The target was a Maf-like protein from commelinids.

Target sequence: MADAIMSRMNISDYQKEGDEPTLLITSDIVVVHEGIIREKPSSKEEALQFLKGYSGGHVSTVGGVVVTNLTTGKKLGSLDKAEVYFHDIPDEIIENLIVEGVVFRVAGGLLLEHPLVLPFVEAVVGSSDSVMGLSKDLANKLIHEALLA

Starting binder: QNPSKIAVIFRALQSASGLRLKPLQLFASSDDPDGEFNDPIPIKDLPPVELDEDDLDPGAVFLAVMRAYMEREYKKAMKEYRKKYGLPDEDDQ

Structure prediction before any mutation:
Amino acid sequence: MADAIMSRMNISDYQKEGDEPTLLITSDIVVVHEGIIREKPSSKEEALQFLKGYSGGHVSTVGGVVVTNLTTGKKLGSLDKAEVYFHDIPDEIIENLIVEGVVFRVAGGLLLEHPLVLPFVEAVVGSSDSVMGLSKDLANKLIHEALLA
Amino acid sequence: QNPSKIAVIFRALQSASGLRLKPLQLFASSDDPDGEFNDPIPIKDLPPVELDEDDLDPGAVFLAVMRAYMEREYKKAMKEYRKKYGLPDEDDQ
């Protein structure tokens, strides 16, 4: 992912002034349920299957993050995992989510910050930032390491 | 099909008060199986991101940009949903 972006961009556009470093940070996150990567639901039936499967259960997120120092070329990467546990989600909430349609645009049909979903989050193992792809602590470690000479 | 892929370019600013990141450019790919990124998204086109005053470290800035992008995508999806079903535009946040 980082290499594809670097091949499509003009790095000189980002190195115009001074000697301040420029960083490229790339993130890719997947949703895993019962050992299976859950992509965007392709149908109402699939979305229903996913959301019912999360009710009273849990899902995992795995985020891959790479920090590239565009000044030096140094690259550092890491994976970050989190698990999200849910209360029972009422069928009417699941139906409303499907009718709304945002679930078809997100991996696993799951947008944790959604107002209809958030009240049913029982617990997060890891940090809530890890669900977004990277915890703050890990991000800071990678950024500082990428800036070391 | 994979989940959202996001890339952000930052300027790293070192001062006596510490390290800060200034975001310069965002790239995102949401649906493309080939892994292509959409056109660059200027940072100014993102929803404003509010940070706690204690969360100004570099990692917090990165996550704030990611949250702003996800909010933008959520609002776009909701607008398309309302248009598809002929519903009024009721969200104003």

Every structure here was modelled and every verdict on binding is a prediction drawn from those models, with nothing measured.

The first variant combined V8L, I9M and Y74F, and predicted binding was essentially unchanged. Binder residue 8, in the first strand, kept its backbone hydrogen bonding with the target's Ile25, which needs no particular side chain. Met9 retained isoleucine's contacts with the target's Met9 and Tyr14 and also reached Thr22 and Leu70. In the helix, Phe74 lay against the target's Val102 as tyrosine had. The added contacts brought no net benefit, so the starting design remained the baseline.

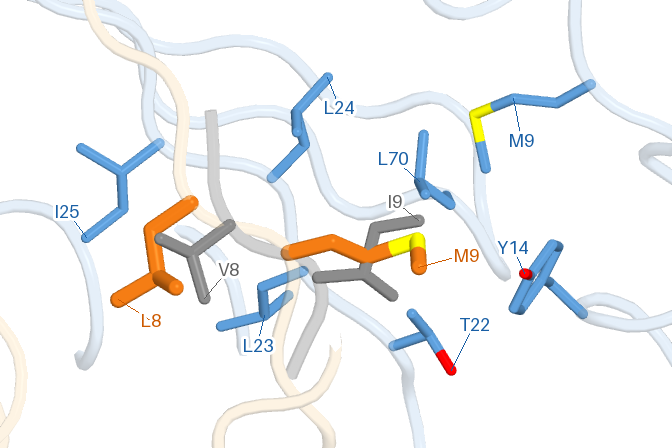
I9M and V8L near the target's Met9, Tyr14, Thr22, Ile25 and Leu70, with old side chains gray, new ones orange and target residues blue. The close-ups each come from a single predicted structure, whose polar contacts are dashed; the text goes by what most predictions agree on, which may be fewer bonds.

Together, Q1M and K5I were predicted to be harmless. The binder's terminal Gln1 had touched the target's Glu39 and made a backbone hydrogen bond to it, whereas methionine found no lasting partner. Ile5 rested against the target's Met1 and Asp28 just as lysine had, suggesting that this contact did not require a charge. Neither swap was kept.

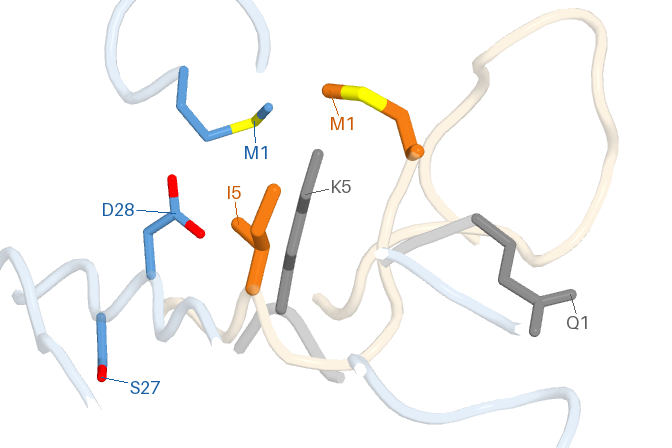
Q1M and K5I with the target's Met1, Ser27 and Asp28, the old binder laid onto the new pose.

The set F10I, L19F and L63T was predicted to impair binding severely. In the baseline, the binder's Phe10 paired its backbone with the target's Leu23 and leaned on Ile25, Leu19 met His144 and Leu147, and Leu63 met Asp129 and Lys136. The variant could not be placed reliably. Reshaping hydrophobic side chains in both strands and the helix may have spoiled the fit, but no single swap could be blamed.

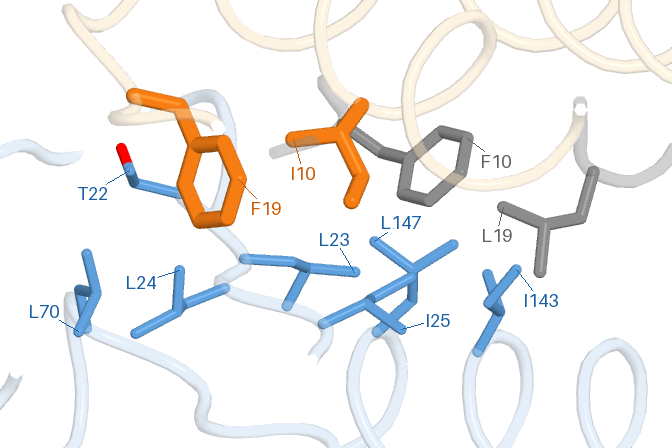
F10I and L19F among the target's Leu23, Ile25, Ile143 and Leu147.

With K5R and F10S, the binder was predicted to bind far more weakly, and its position became uncertain. Arginine preserved the charge of Lys5, beside the target's Met1 and Asp28, while serine removed the ring that had covered the target's Ile25. Losing that hydrophobic cover seemed the likelier cause, though the swaps were not tried separately.

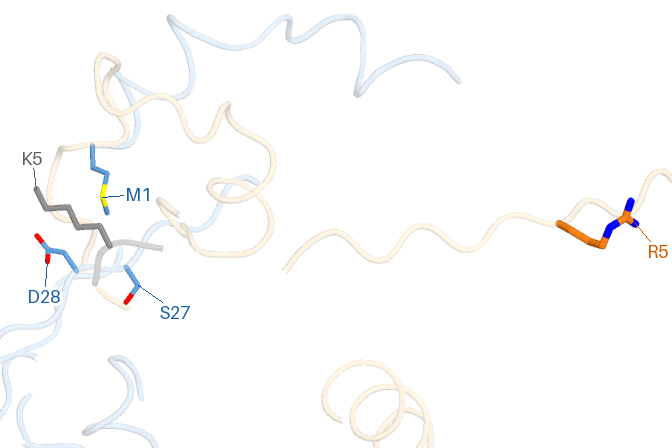
K5R near the target's Met1, Ser27 and Asp28, the variant laid onto the earlier pose.

Pairing Q1E with A60P gave a much poorer predicted binder. Gln1 had been beside the target's Glu39, and the helix residue Ala60 had only grazed Lys136. No dependable model of the new complex emerged. Glutamate might have been repelled by Glu39, and proline, lacking a backbone NH, might have distorted the helix.

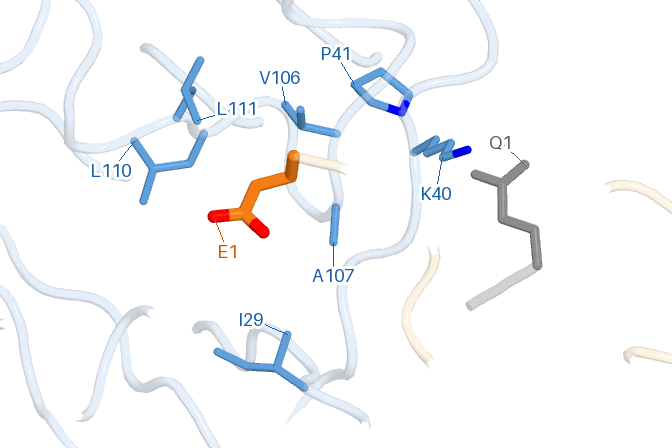
Q1E with the target's Ile29, Lys40, Val106 and Ala107, the variant laid onto the earlier pose.

Next came I6S, D55Y and M66H, which left predicted binding about where it was. Ser6 maintained the strand's backbone pairing with the target's Ser27. Tyr55 gave up aspartate's salt bridge to the target's Lys136, while His66 hydrogen-bonded to the backbone of Met132, a target residue that methionine had scarcely reached. Loss and gain may have cancelled, and the baseline stood.

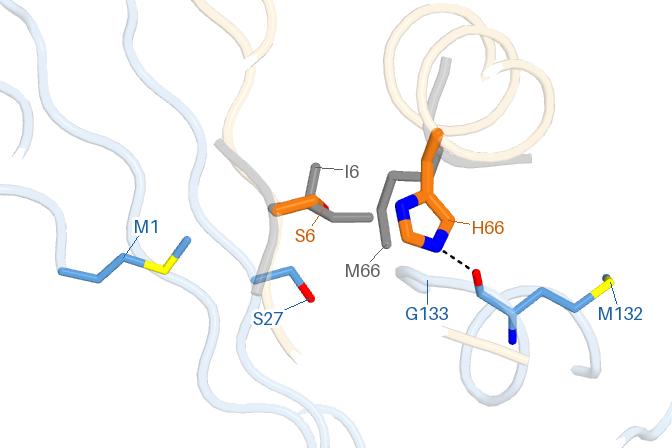
I6S and M66H beside the target's Met1, Ser27, Met132 and Gly133.

I6E and Y81F were jointly predicted to destabilize the complex, and the model left the binder's placement in doubt. The first swap put a charge where Ile6 had paired with the target's Ser27. The second removed the hydroxyl of Tyr81, which had hydrogen-bonded to the backbone of the target's Val99 while resting on Val99 and Glu100. Either change could have been costly.

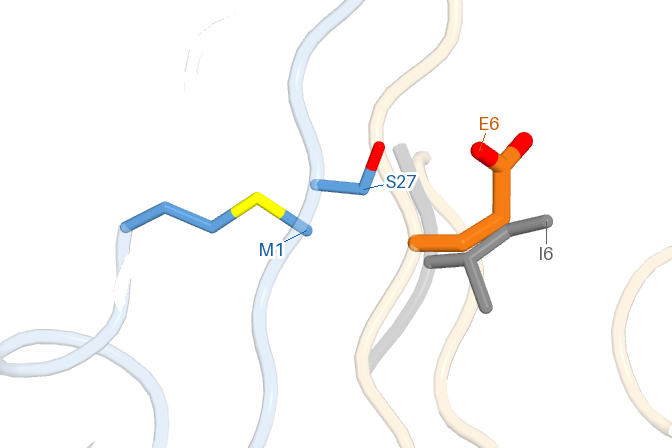
I6E next to the target's Met1 and Ser27.

The single swap M70R was predicted to improve binding. Met70, in the binder's helix, had only brushed the target's Met132, whereas arginine settled against it. Arginine offers a long hydrocarbon stem with a positive tip, which plausibly suited a methionine with the acidic Glu113 nearby. Later models did show a salt bridge to that target glutamate. This variant became the baseline.

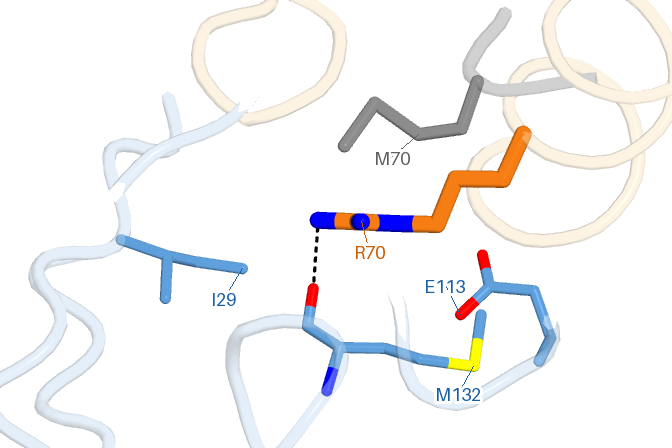
M70R with the target's Ile29, Glu113 and Met132.

A variant carrying I6T and A12Y was predicted to bind much more weakly. Both binder positions had paired their backbones with the target, Ile6 with Ser27 and Ala12 with Pro21, and the alanine also nestled against Pro21 and Leu147. Threonine generally suits strands, so crowding by tyrosine was the more natural suspect, but there was no trustworthy structure to confirm it.

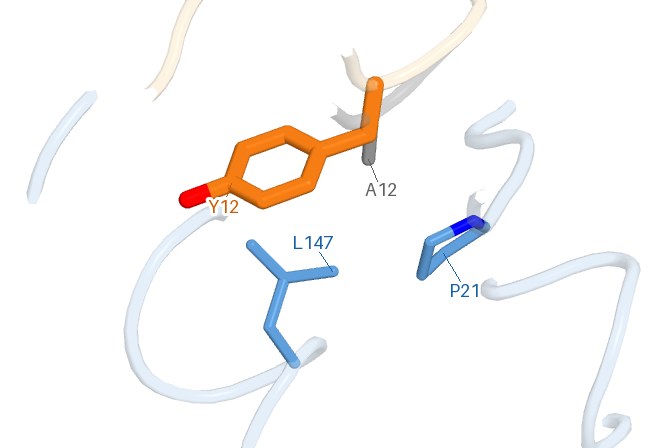
A12Y beside the target's Pro21 and Leu147.

The swaps F10L, R11D and R67Y were predicted to be very harmful, and yielded no convincing binding arrangement. Besides shrinking Phe10 over the target's Ile25, they removed two binder arginines. Arg11 had hydrogen-bonded to the target's Thr22 and Tyr14 backbone and lain along Glu20, which could repel an aspartate. Arg67 had touched the target's Met132 and formed a salt bridge with Asp129 that tyrosine could not replace.

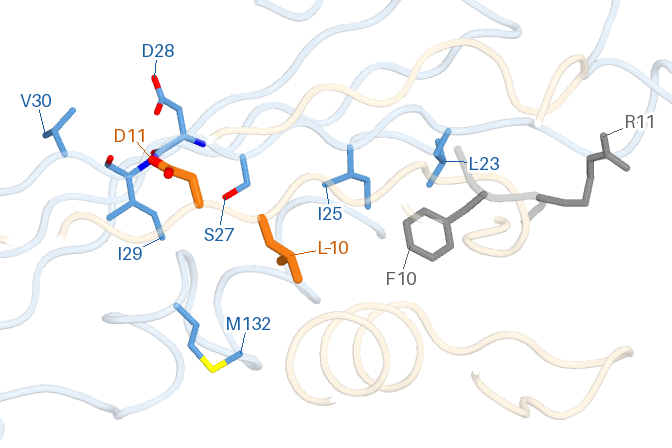
R11D and F10L with the target's Leu23, Ile25, Ser27 and Asp28, the variant laid onto the earlier pose.

L13I with V49I produced a better predicted binder. Ile13, in the first strand, made less contact with the target's Glu20 than leucine had, and loop residue 49 had no persistent target partner before or after. The binder's Asp57 even lost its hydrogen bond to the target's Asn140. The contacts did not explain the gain, but both swaps entered the baseline.

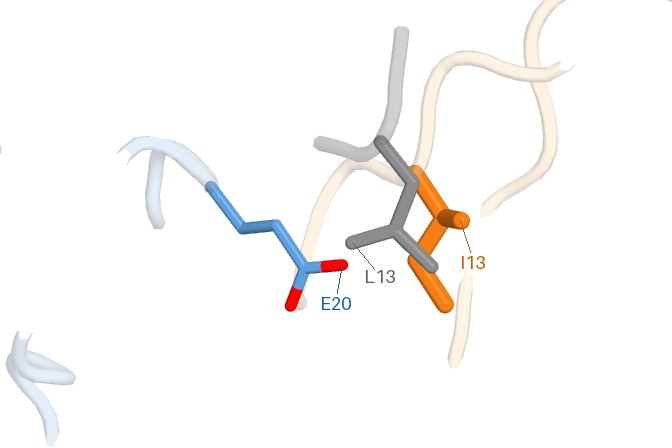
L13I near the target's Glu20.

Combining Q1L, D31S and R70Y was predicted to destabilize the complex greatly. Leu1, replacing a glutamine that skimmed the target's Lys40, gained contacts with Thr61, Val131 and Met132 and backbone hydrogen bonds with Ala107 and Leu110. Ser31 hydrogen-bonded to Lys40, which aspartate had hardly touched in that baseline. Tyr70, however, lost arginine's salt bridge to the target's Glu113 and most of its contact with Met132. That loss may have outweighed the additions, consistent with arginine's earlier benefit.

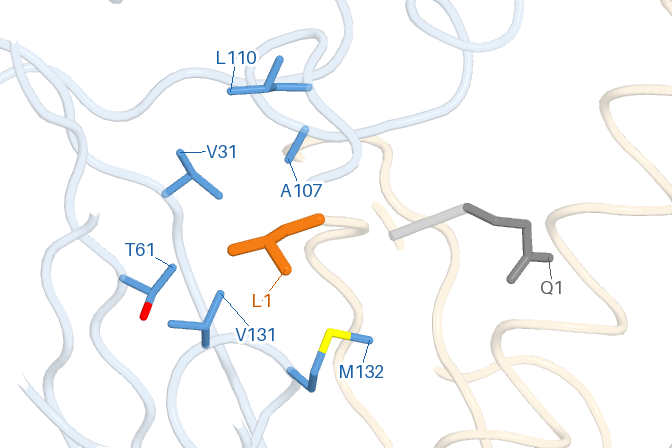
Q1L among the target's Thr61, Ala107, Leu110, Val131 and Met132, the old binder laid onto the new pose.

With S4D, F37Q and D57S, the binder was predicted to bind more tightly. Ser4 had made only glancing contact, but Asp4 paired its backbone with the target's Ile29 and hydrogen-bonded to the backbone of Ala107, apparently extending the strand pairing. Ser57 restored a hydrogen bond to the target's Asn140. Gln37 gave up phenylalanine's contacts with the target's Met1 and Ile5 and just grazed Arg8. The new hydrogen bonds offered a plausible joint explanation, and all three swaps joined the baseline.

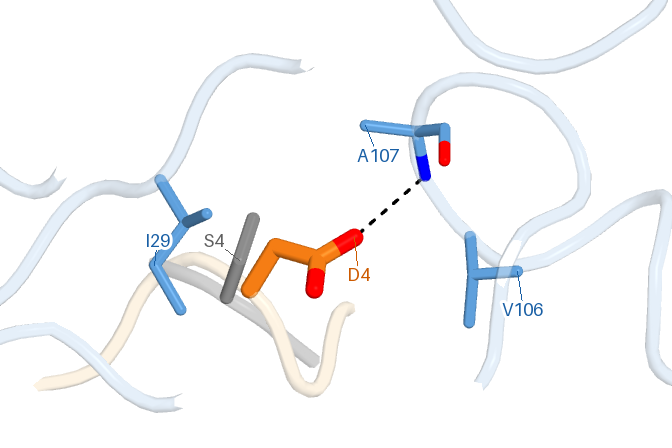
S4D with the target's Ile29, Val106 and Ala107.

F27Y and the reversal Q37F made no appreciable difference to predicted binding. Binder residue 27, in the second strand, traded a faint contact with the target's Tyr14 for one with Ile5. Phe37 regained the target's Met1 and Ile5 without evident benefit, suggesting that this patch mattered little. The baseline was retained.

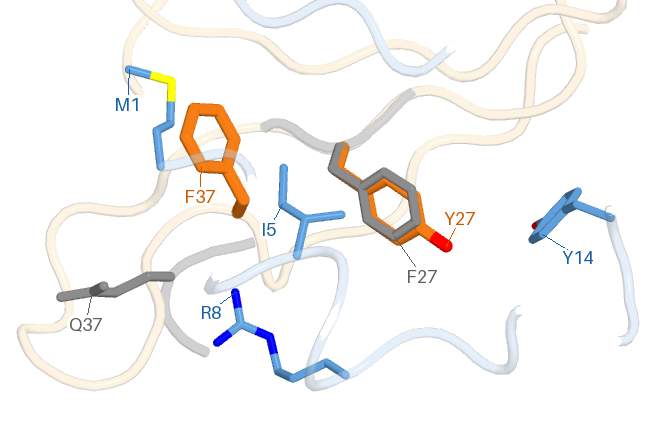
Q37F and F27Y near the target's Met1, Ile5, Arg8 and Tyr14, the old binder laid onto the new pose.

On its own, A60Y was predicted to impair binding. The binder's Ala60 had lightly touched the target's Lys136 and Asn140. Tyrosine pressed against Lys136, but farther along the helix Tyr74 lost contact with the target's Leu111. The bulky ring may have nudged the helix out of place, and it was not adopted.

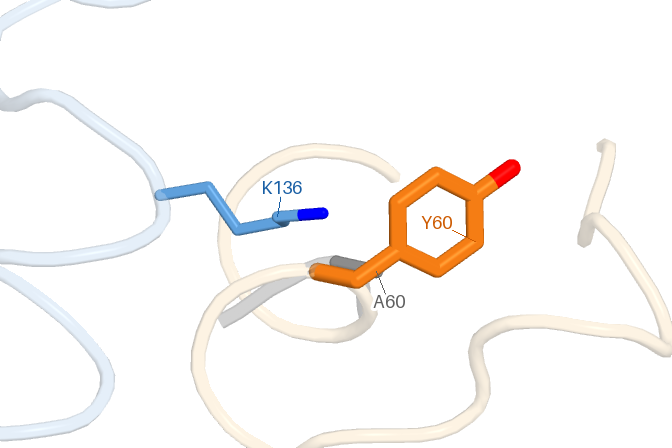
A60Y against the target's Lys136.

The lone swap I6N gave a poorer predicted binder. Asn6 kept the backbone pairing with the target's Ser27 and added another hydrogen bond to it. Asparagine's low preference for strands, or the cost of shedding its bound water, may have outweighed that bond. Polarity alone seemed an incomplete explanation, since serine had been tolerated here alongside other swaps.

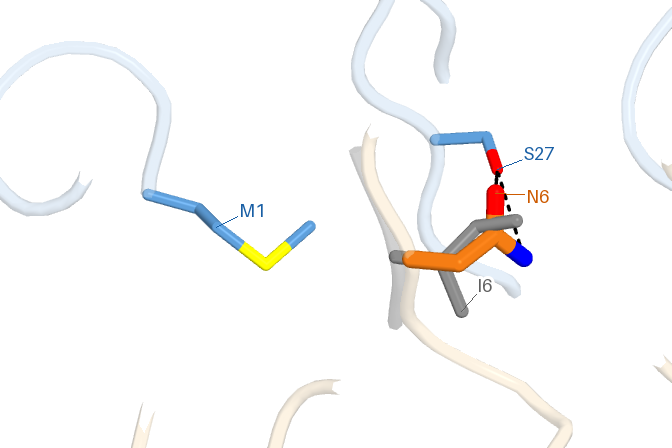
I6N beside the target's Met1 and Ser27.

The best design therefore carried S4D, L13I, F37Q, V49I, D57S and M70R. It had a confidently modelled interface and was predicted to bind far more tightly than the start.

Final sequence: QNPDKIAVIFRAIQSASGLRLKPLQLFASSDDPDGEQNDPIPIKDLPPIELDEDDLSPGAVFLAVMRAYREREYKKAMKEYRKKYGLPDEDDQ

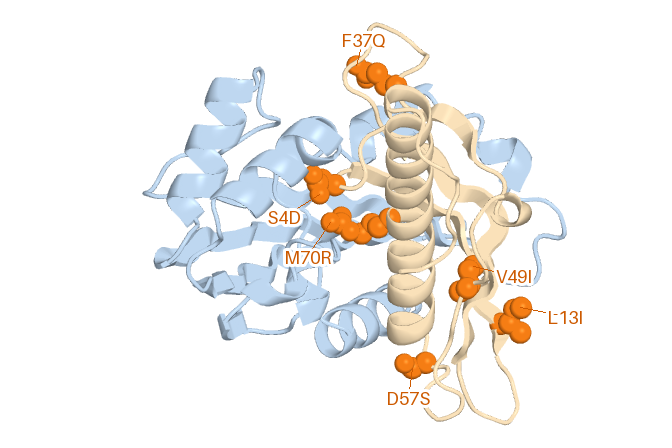
The final complex, with the target pale blue, the binder pale orange and side chains that differ from the start as orange spheres.

Overall, the predictions favored a binder whose residues 4, 6, 8, 10 and 12 paired their backbones with the target's Ile29, Ser27, Ile25, Leu23 and Pro21. The preferred side chains were aspartate at 4, isoleucine over asparagine at 6, phenylalanine at 10 and a small alanine at 12. Every variant that replaced Phe10 fared far worse, although each carried other swaps. Beside this strand, the binder's Leu19, Pro58 and Phe62 gave nonpolar cover to the target's Leu147, Ile143 and Ile25.

Along the helix, the predictions favored arginines at 67 and 70, lying against the target's Met132 and pairing with Asp129 and Glu113, with Arg70 the only gain traced to a single swap. The best design also offered serine at 57 to the target's Asn140, glutamate at 80 to Arg105, and tyrosine at 81 to Val99 and Glu100. The models argued against tyrosine at 60 and asparagine at 6 and, less directly, against proline at 60, bulk at 12 and removing the arginines at 11, 67 or 70. Extra contacts alone were no guarantee of tighter predicted binding.